Binder substitutions against a ketosteroid isomerase-like protein

The target is a ketosteroid isomerase-like protein from Roseobacteraceae.

Target sequence: MKMDKKQIIKDWFQRVWIDMDLDAVDEYFEPDTEAEGLLPDFGIGPNDFKVFVPMCRALLESLEVHVDKVLEEGNWVSAITSMRAVNPTTGQPFAAHGQLFCRFKEDKIVEAYNAFDYLSFFTQLGYLPPQSLELGLTGQKIA

Starting binder: PQKFVIDLEEFERSDNPRVRETFRGLQDRLQRSMNSKPDEKFEEYRESALAFARKILEAVAEQ

All structures and outcomes here are computed rather than measured, with each effect judged by comparing how predicted interfaces score.

Round 1 changes the binder's glutamate 44 to glutamine and isoleucine 56 to asparagine. Glu44 sits near the like-charged target Asp23, and Ile56 rests against target Phe42. The pair is predicted to be very harmful, so the start remains the best design so far. No reliable complex emerges. A polar amide may suit Phe42 poorly, but neither substitution is tested alone.

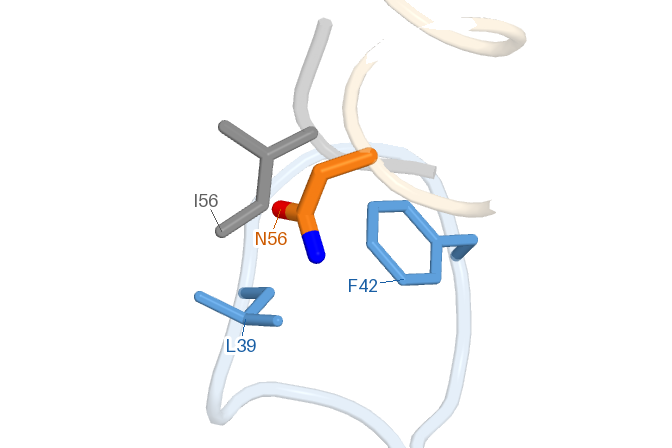
Isoleucine 56 to asparagine near target Leu39 and Phe42, with the old side chain gray, the new one orange and target residues blue. Each close-up shows one of several predicted models, with close polar atoms joined by dashes; a bond that most other predictions lack is treated as absent in the text.

Round 2 changes serine 48 to lysine, where serine only grazes target Asn47 and Val51. Predicted affinity is about the same, and serine stays. Lysine reaches target Asn47 and Lys50, but repulsion from the latter may cancel the added packing.

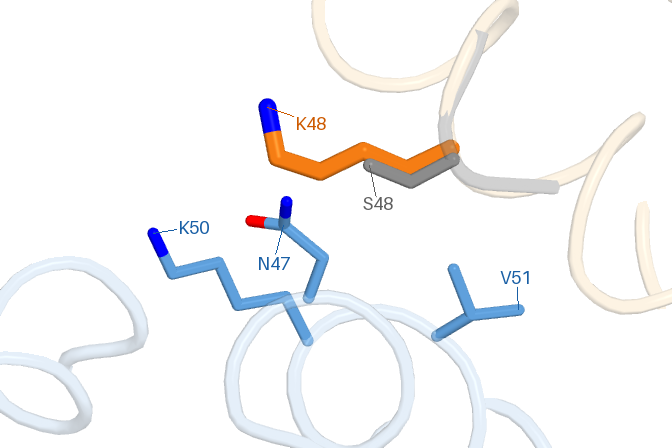
Serine 48 to lysine, with target Asn47, Lys50 and Val51.

Round 3 changes arginine 29 to leucine and serine 33 to alanine, both in the binder's second helix. Arg29 lies against target Met55, while Ser33 brushes target Pro54. The variant is far superior by the score, and both substitutions carry forward. Leu29 meets target Met55 and Leu59, Ala33 meets target Pro54 and Met55, and binder Phe52 gains target Ile44. Nonpolar side chains probably suit this greasy helical patch, though the credit cannot be divided.

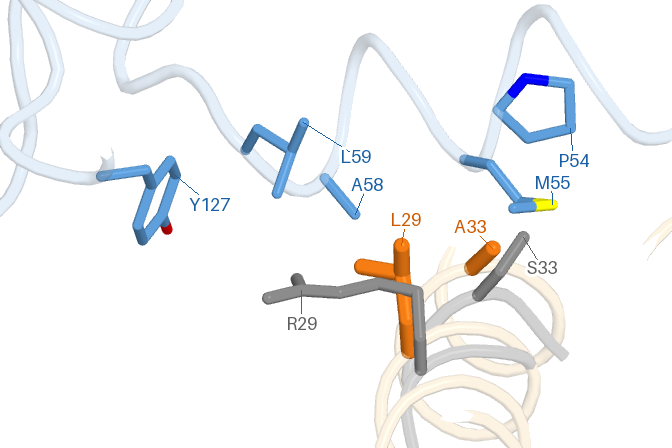
Arginine 29 to leucine and serine 33 to alanine, with target Pro54, Met55, Ala58 and Leu59.

Round 4 changes leucine 29 to tryptophan and lysine 55 to aspartate. Leu29 covers target Met55 and Leu59; Lys55, in the third helix, leans on target Phe42 and forms a salt bridge with target Asp48. Predicted affinity is much lower, and both are dropped. The binder cannot be placed with confidence. Crowding by tryptophan or repulsion between aspartate and target Asp48 could be responsible.

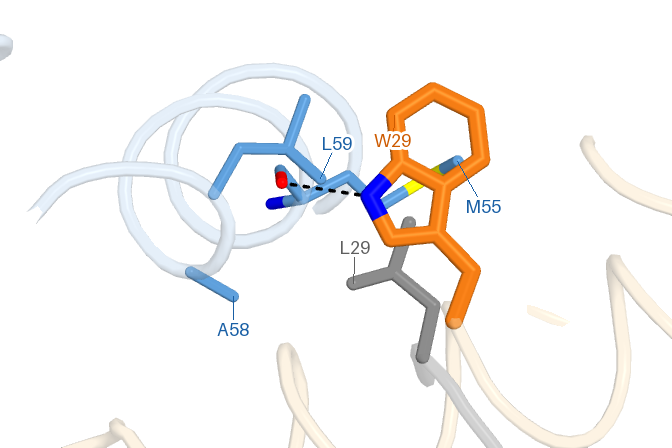
Leucine 29 to tryptophan, with target Met55, Ala58 and Leu59.

Round 5 changes lysine 41 to histidine, replacing a salt bridge partner of target Asp23. This is predicted to be harmless but brings no gain, so lysine stays. Histidine hardly reaches Asp23, and binder Ala33 loses target Met55. This bridge seems to contribute little.

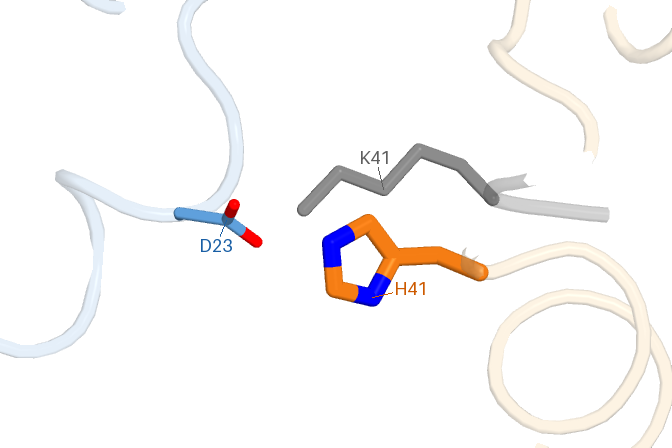
Lysine 41 to histidine beside target Asp23.

Round 6 changes alanine 33 to arginine and lysine 55 to leucine. Ala33 sits against target Pro54 and Met55, and Lys55 engages target Phe42 and Asp48. The result is far inferior by the score and is discarded. With no dependable binding geometry, crowding at position 33 and loss of the salt bridge are both plausible causes.

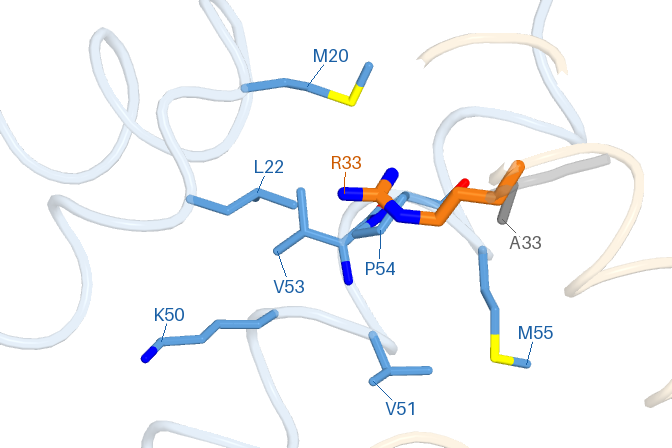
Alanine 33 to arginine, overlaid on the earlier design's pose, near target Val51, Pro54 and Met55.

Round 7 tries alanine 33 to arginine alone, at the same spot against target Pro54 and Met55. It is predicted to be very harmful, and alanine stays. Again no trustworthy complex forms, so arginine is enough to do the damage, probably because a long, charged side chain cannot fit this close nonpolar contact.

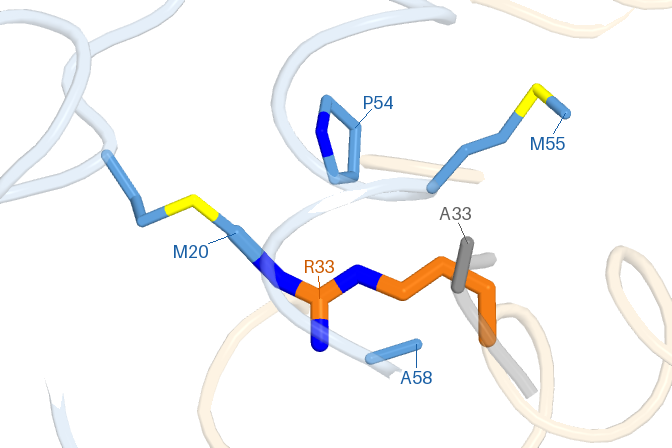
Alanine 33 to arginine, with target Met20, Pro54, Met55 and Ala58.

Round 8 changes arginine 32 to phenylalanine and tyrosine 45 to valine. Arg32 skims target Ala58, and Tyr45 rests on target Leu22. Predicted affinity is far lower, and neither is kept. The binder's placement becomes uncertain. Valine may be too short to reach Leu22 and is less comfortable in a helix, but the phenylalanine could also matter.

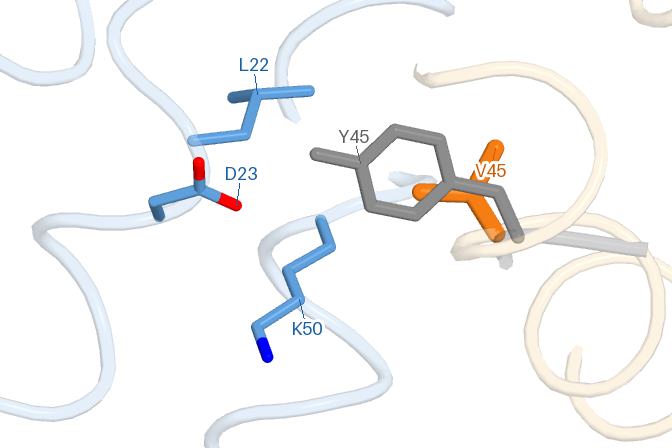
Tyrosine 45 to valine, with target Leu22, Asp23 and Lys50.

Round 9 changes phenylalanine 52 to histidine and lysine 55 to valine. Binder Phe52 nestles among target Leu39, Phe42, Ile44, Asp48, Val51, Phe52 and Met55, beside the bridge from binder Lys55 to Asp48. By the score the variant is far inferior, and it is set aside. No convincing arrangement is found, perhaps because a polar ring suits this largely hydrophobic pocket poorly and valine cannot form the bridge.

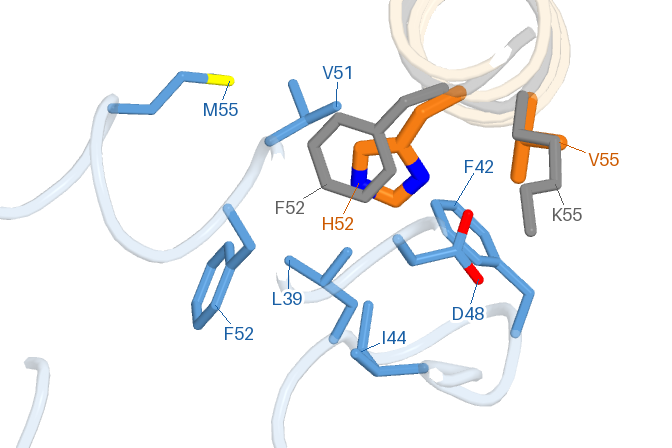
Phenylalanine 52 to histidine and lysine 55 to valine, overlaid on the earlier design's pose, near target Phe42, Asp48 and Phe52.

Round 10 changes serine 48 to tyrosine, revisiting the faint contact with target Asn47 and Val51. The substitution is predicted to be helpful and joins the best design so far. Tyr48 lies against target Asn47 and Lys50, likely supplying the reach that lysine offered without its positive charge.

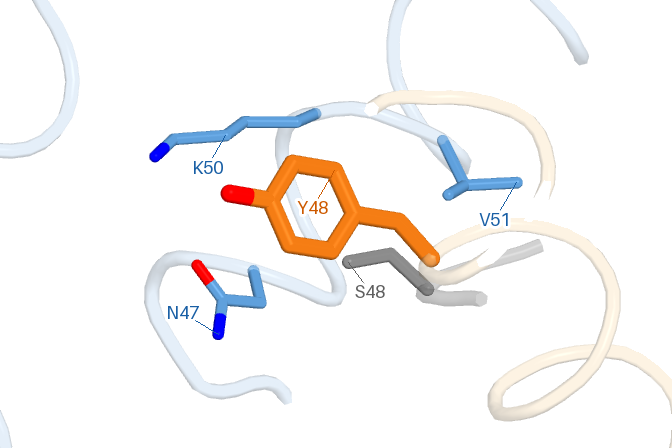
Serine 48 to tyrosine, with target Asn47, Lys50 and Val51.

Round 11 changes serine 36 to alanine and alanine 49 to glycine. Ser36 grazes target Met20 and Pro54, while Ala49 presses on target Val51. Predicted affinity is lower, so both are dropped. Ala36 only brushes Met20, and Gly49 keeps little contact with Val51. Glycine's missing methyl group and extra flexibility are plausible causes, though its effect is not isolated.

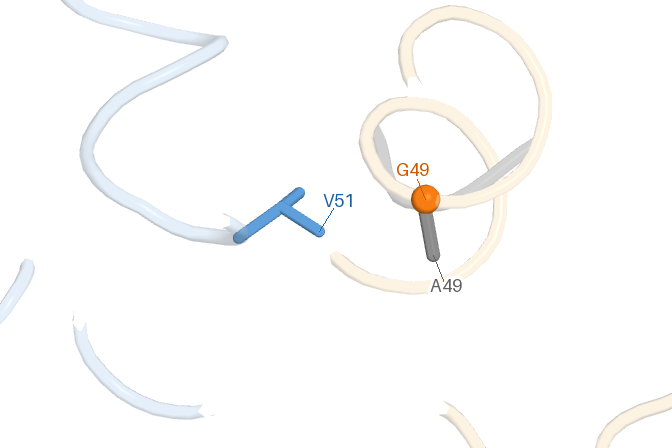
Alanine 49 to glycine beside target Val51.

Round 12 changes alanine 33 to phenylalanine and phenylalanine 52 to tryptophan. Ala33 adjoins target Pro54 and Met55, and binder Phe52 fills the hydrophobic pocket. The pair is predicted to be strongly harmful and is rejected. Phe33 meets target Val51 and Pro54, while Trp52 lacks the contacts with target Leu39, Phe42 and Ile44. Binder Lys55 gains a bridge to target Glu34, but binder Leu29 and Ala49 lose target Leu59 and Val51, respectively. The added bulk may pry the surfaces apart.

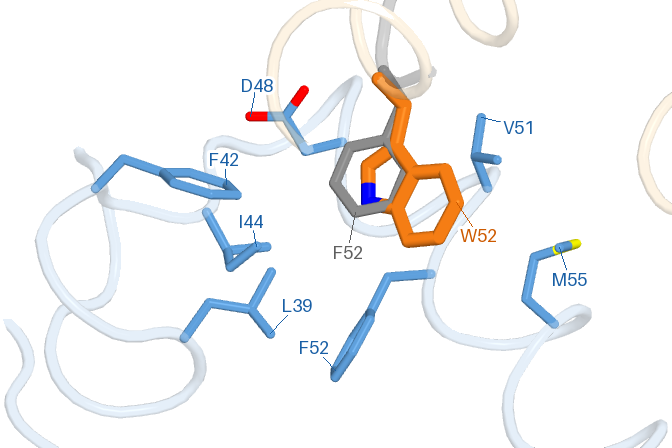
Phenylalanine 52 to tryptophan, with target Leu39, Phe42, Ile44 and Phe52.

Round 13 changes only lysine 55 to histidine, at the contact with target Phe42 and Asp48. This is inferior by the score, so lysine stays. Histidine touches target Leu39, Asp41 and Phe42 and hydrogen bonds to the backbone of target Pro40, but the salt bridge is gone. Binder Ile56 loses target Phe42, and binder Tyr48 trades target Lys50 for a hydrogen bond to target Asn47. The new contacts apparently cannot replace the charge pair and lost packing.

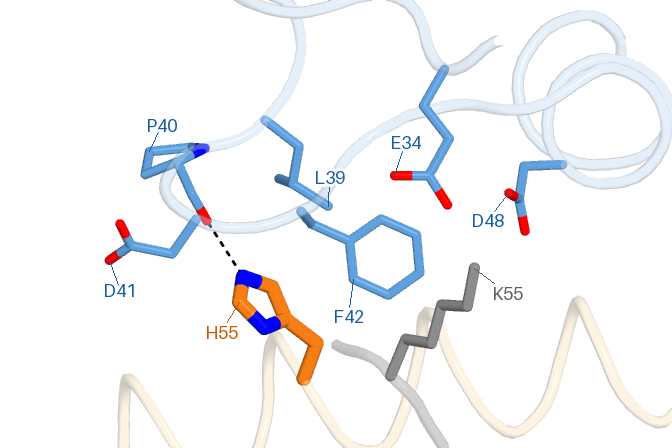
Lysine 55 to histidine, with target Leu39, Pro40, Asp41, Phe42 and Asp48.

Round 14 changes lysine 55 to leucine and glutamine 63 to asparagine. Lys55 engages target Phe42 and Asp48, while the terminal Gln63 just reaches target Asp41. Predicted affinity is much lower, and neither carries forward. Leucine keeps Phe42 without the bridge, and Asn63 has no lasting contact. Binder Phe52 loses target Phe42 and Ile44, and binder Ala59 loses target Asp41, suggesting that lysine helps seat this end of the helix.

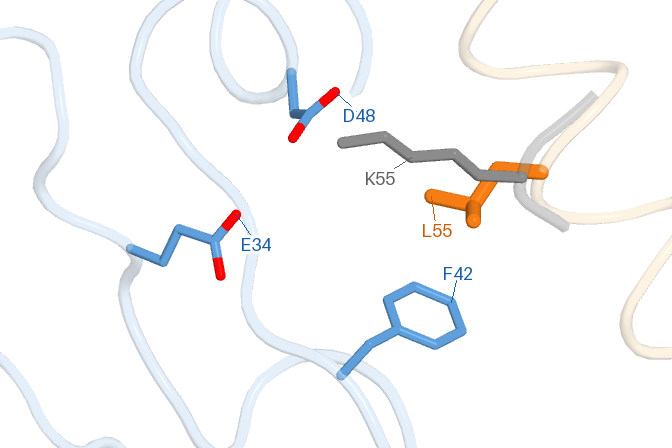
Lysine 55 to leucine, with target Glu34, Phe42 and Asp48.

Round 15 changes serine 36 to isoleucine, where serine lightly touches target Met20 and Pro54. The designs are about level by the score, and serine stays. Isoleucine settles against target Met20 and Ala58, so extra packing here seems to be worth little.

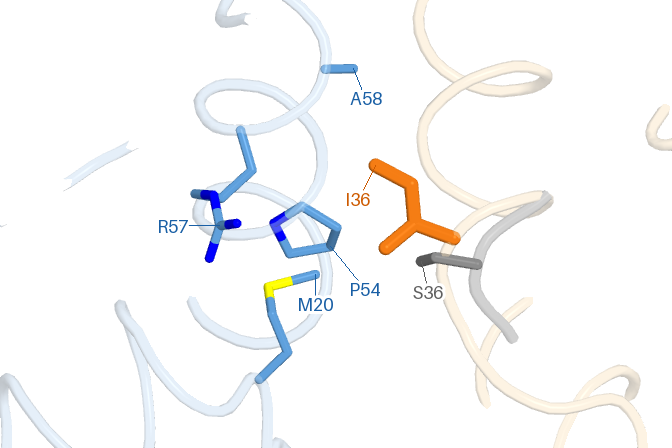
Serine 36 to isoleucine, with target Met20, Pro54, Arg57 and Ala58.

Round 16 changes isoleucine 56 to leucine, opposite target Phe42. The swap is predicted to be harmless, without a gain, and is not kept. Leucine retains that contact, although binder Phe52 loses target Ile44. Either aliphatic shape appears adequate against the ring.

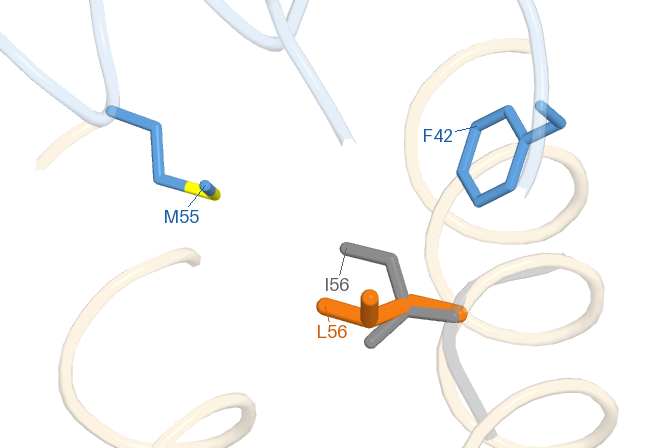
Isoleucine 56 to leucine, with target Phe42 and Met55.

Round 17 changes tyrosine 48 to phenylalanine and glutamine 63 to serine. Tyr48 lies on target Asn47 and Lys50, and Gln63 skims target Asp41. Predicted affinity is essentially unchanged, and the best design so far stands. Phe48 keeps both partners while Ser63 has no steady one, suggesting that the ring at 48 matters more than its hydroxyl.

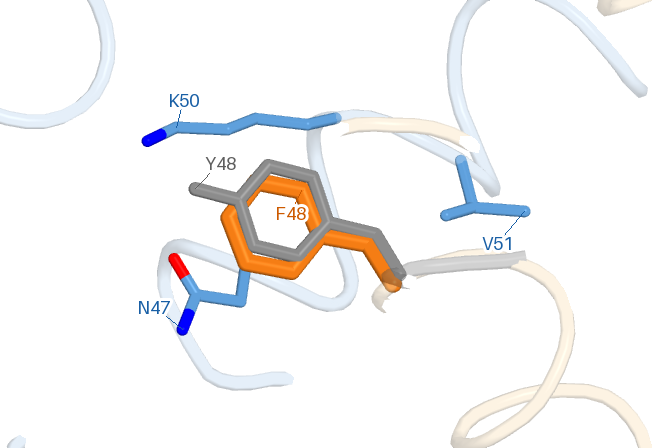
Tyrosine 48 to phenylalanine, with target Asn47, Lys50 and Val51.

Round 18 changes isoleucine 6 to leucine and lysine 37 to isoleucine, both in binder loops. Ile6 makes no consistent target contact, and Lys37 grazes target Leu22 and Pro54. The variant is superior by the score, and both are kept. Leu6 still has no steady partner, Ile37 only brushes Leu22, and binder Tyr45 gains a hydrogen bond to the backbone of target Asp23. The substituted residues' own contacts do not explain the gain.

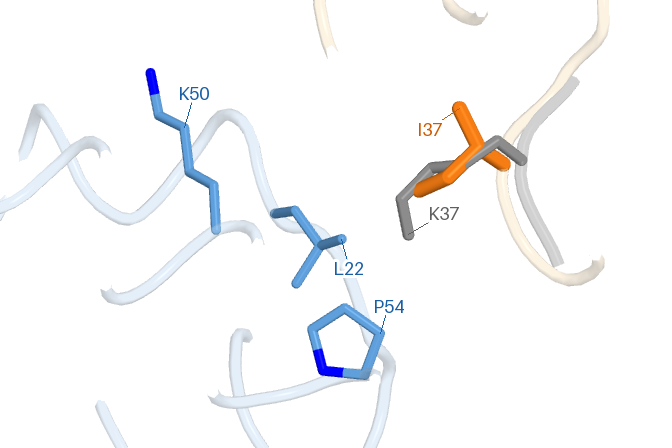
Lysine 37 to isoleucine, with target Leu22, Lys50 and Pro54.

Round 19 changes phenylalanine 52 to tryptophan and lysine 55 to glutamine, replacing the pocket residue and the partner of target Asp48. Together they are predicted to be very harmful and are dropped. Trp52 keeps most of the pocket but misses target Phe42, which Gln55 touches without forming a salt bridge. Binder Arg32 gains a hydrogen bond to the backbone of target Ala58, while binder Tyr45 loses its backbone bond and Ala59 parts from target Asp41. Lost charge, extra bulk or both may be responsible.

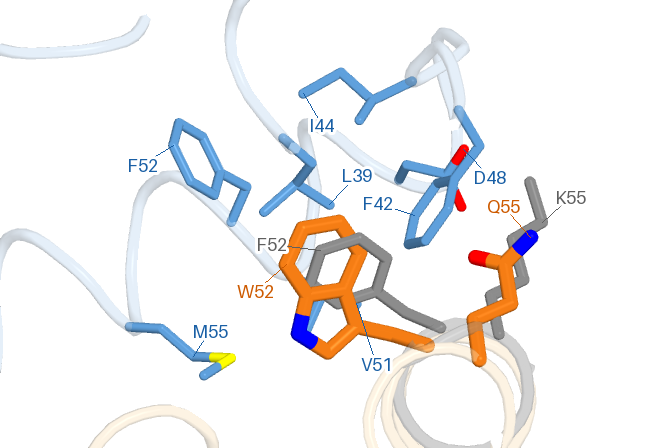
Phenylalanine 52 to tryptophan and lysine 55 to glutamine, with target Phe42, Asp48 and Phe52.

The best design overall comes from round 18 and is far superior to the start by the score. It carries Leu6, Leu29, Ala33, Ile37 and Tyr48, and its interface is confidently predicted.

Final binder: PQKFVLDLEEFERSDNPRVRETFRGLQDLLQRAMNSIPDEKFEEYREYALAFARKILEAVAEQ

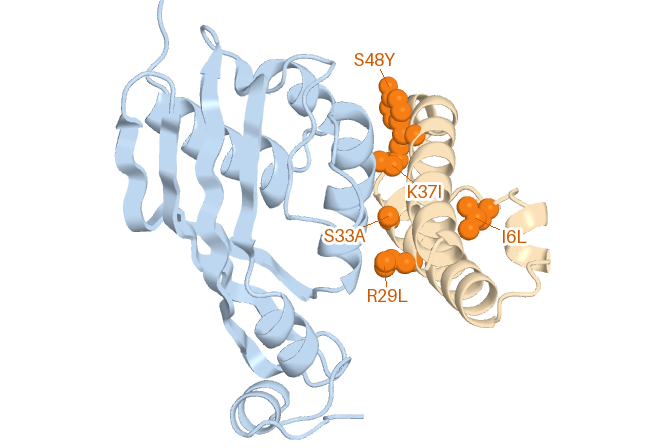
The whole final complex, with the target pale blue, the binder pale orange and side chains that differ from the start as orange spheres.

The predictions favor a closely fitted hydrophobic interface with one well-placed positive charge. On the binder's third helix, that means phenylalanine at 52 in the pocket and lysine at 55 paired with target Asp48. Every variant replacing either does worse, although position 52 is never changed alone. Around them, the predictions favor an aromatic ring at 48 against target Asn47 and Lys50, and isoleucine or leucine at 56 against target Phe42.

Paired substitutions also support leucine at binder position 29 and alanine at 33 over target Pro54, Met55 and Leu59, tyrosine at 45 beside target Leu22 and Asp23, and alanine at 49 on target Val51. Binder Leu6 and Ile37 help together for unclear reasons, while positions 36 and 41 show some tolerance.

The clearest things to avoid are arginine at 33 and giving up the lysine at 55. Tryptophan at 29 or 52, phenylalanine at 33, glycine at 49 and polar residues at 52 or 56 are also suspect, though each appears only alongside another substitution.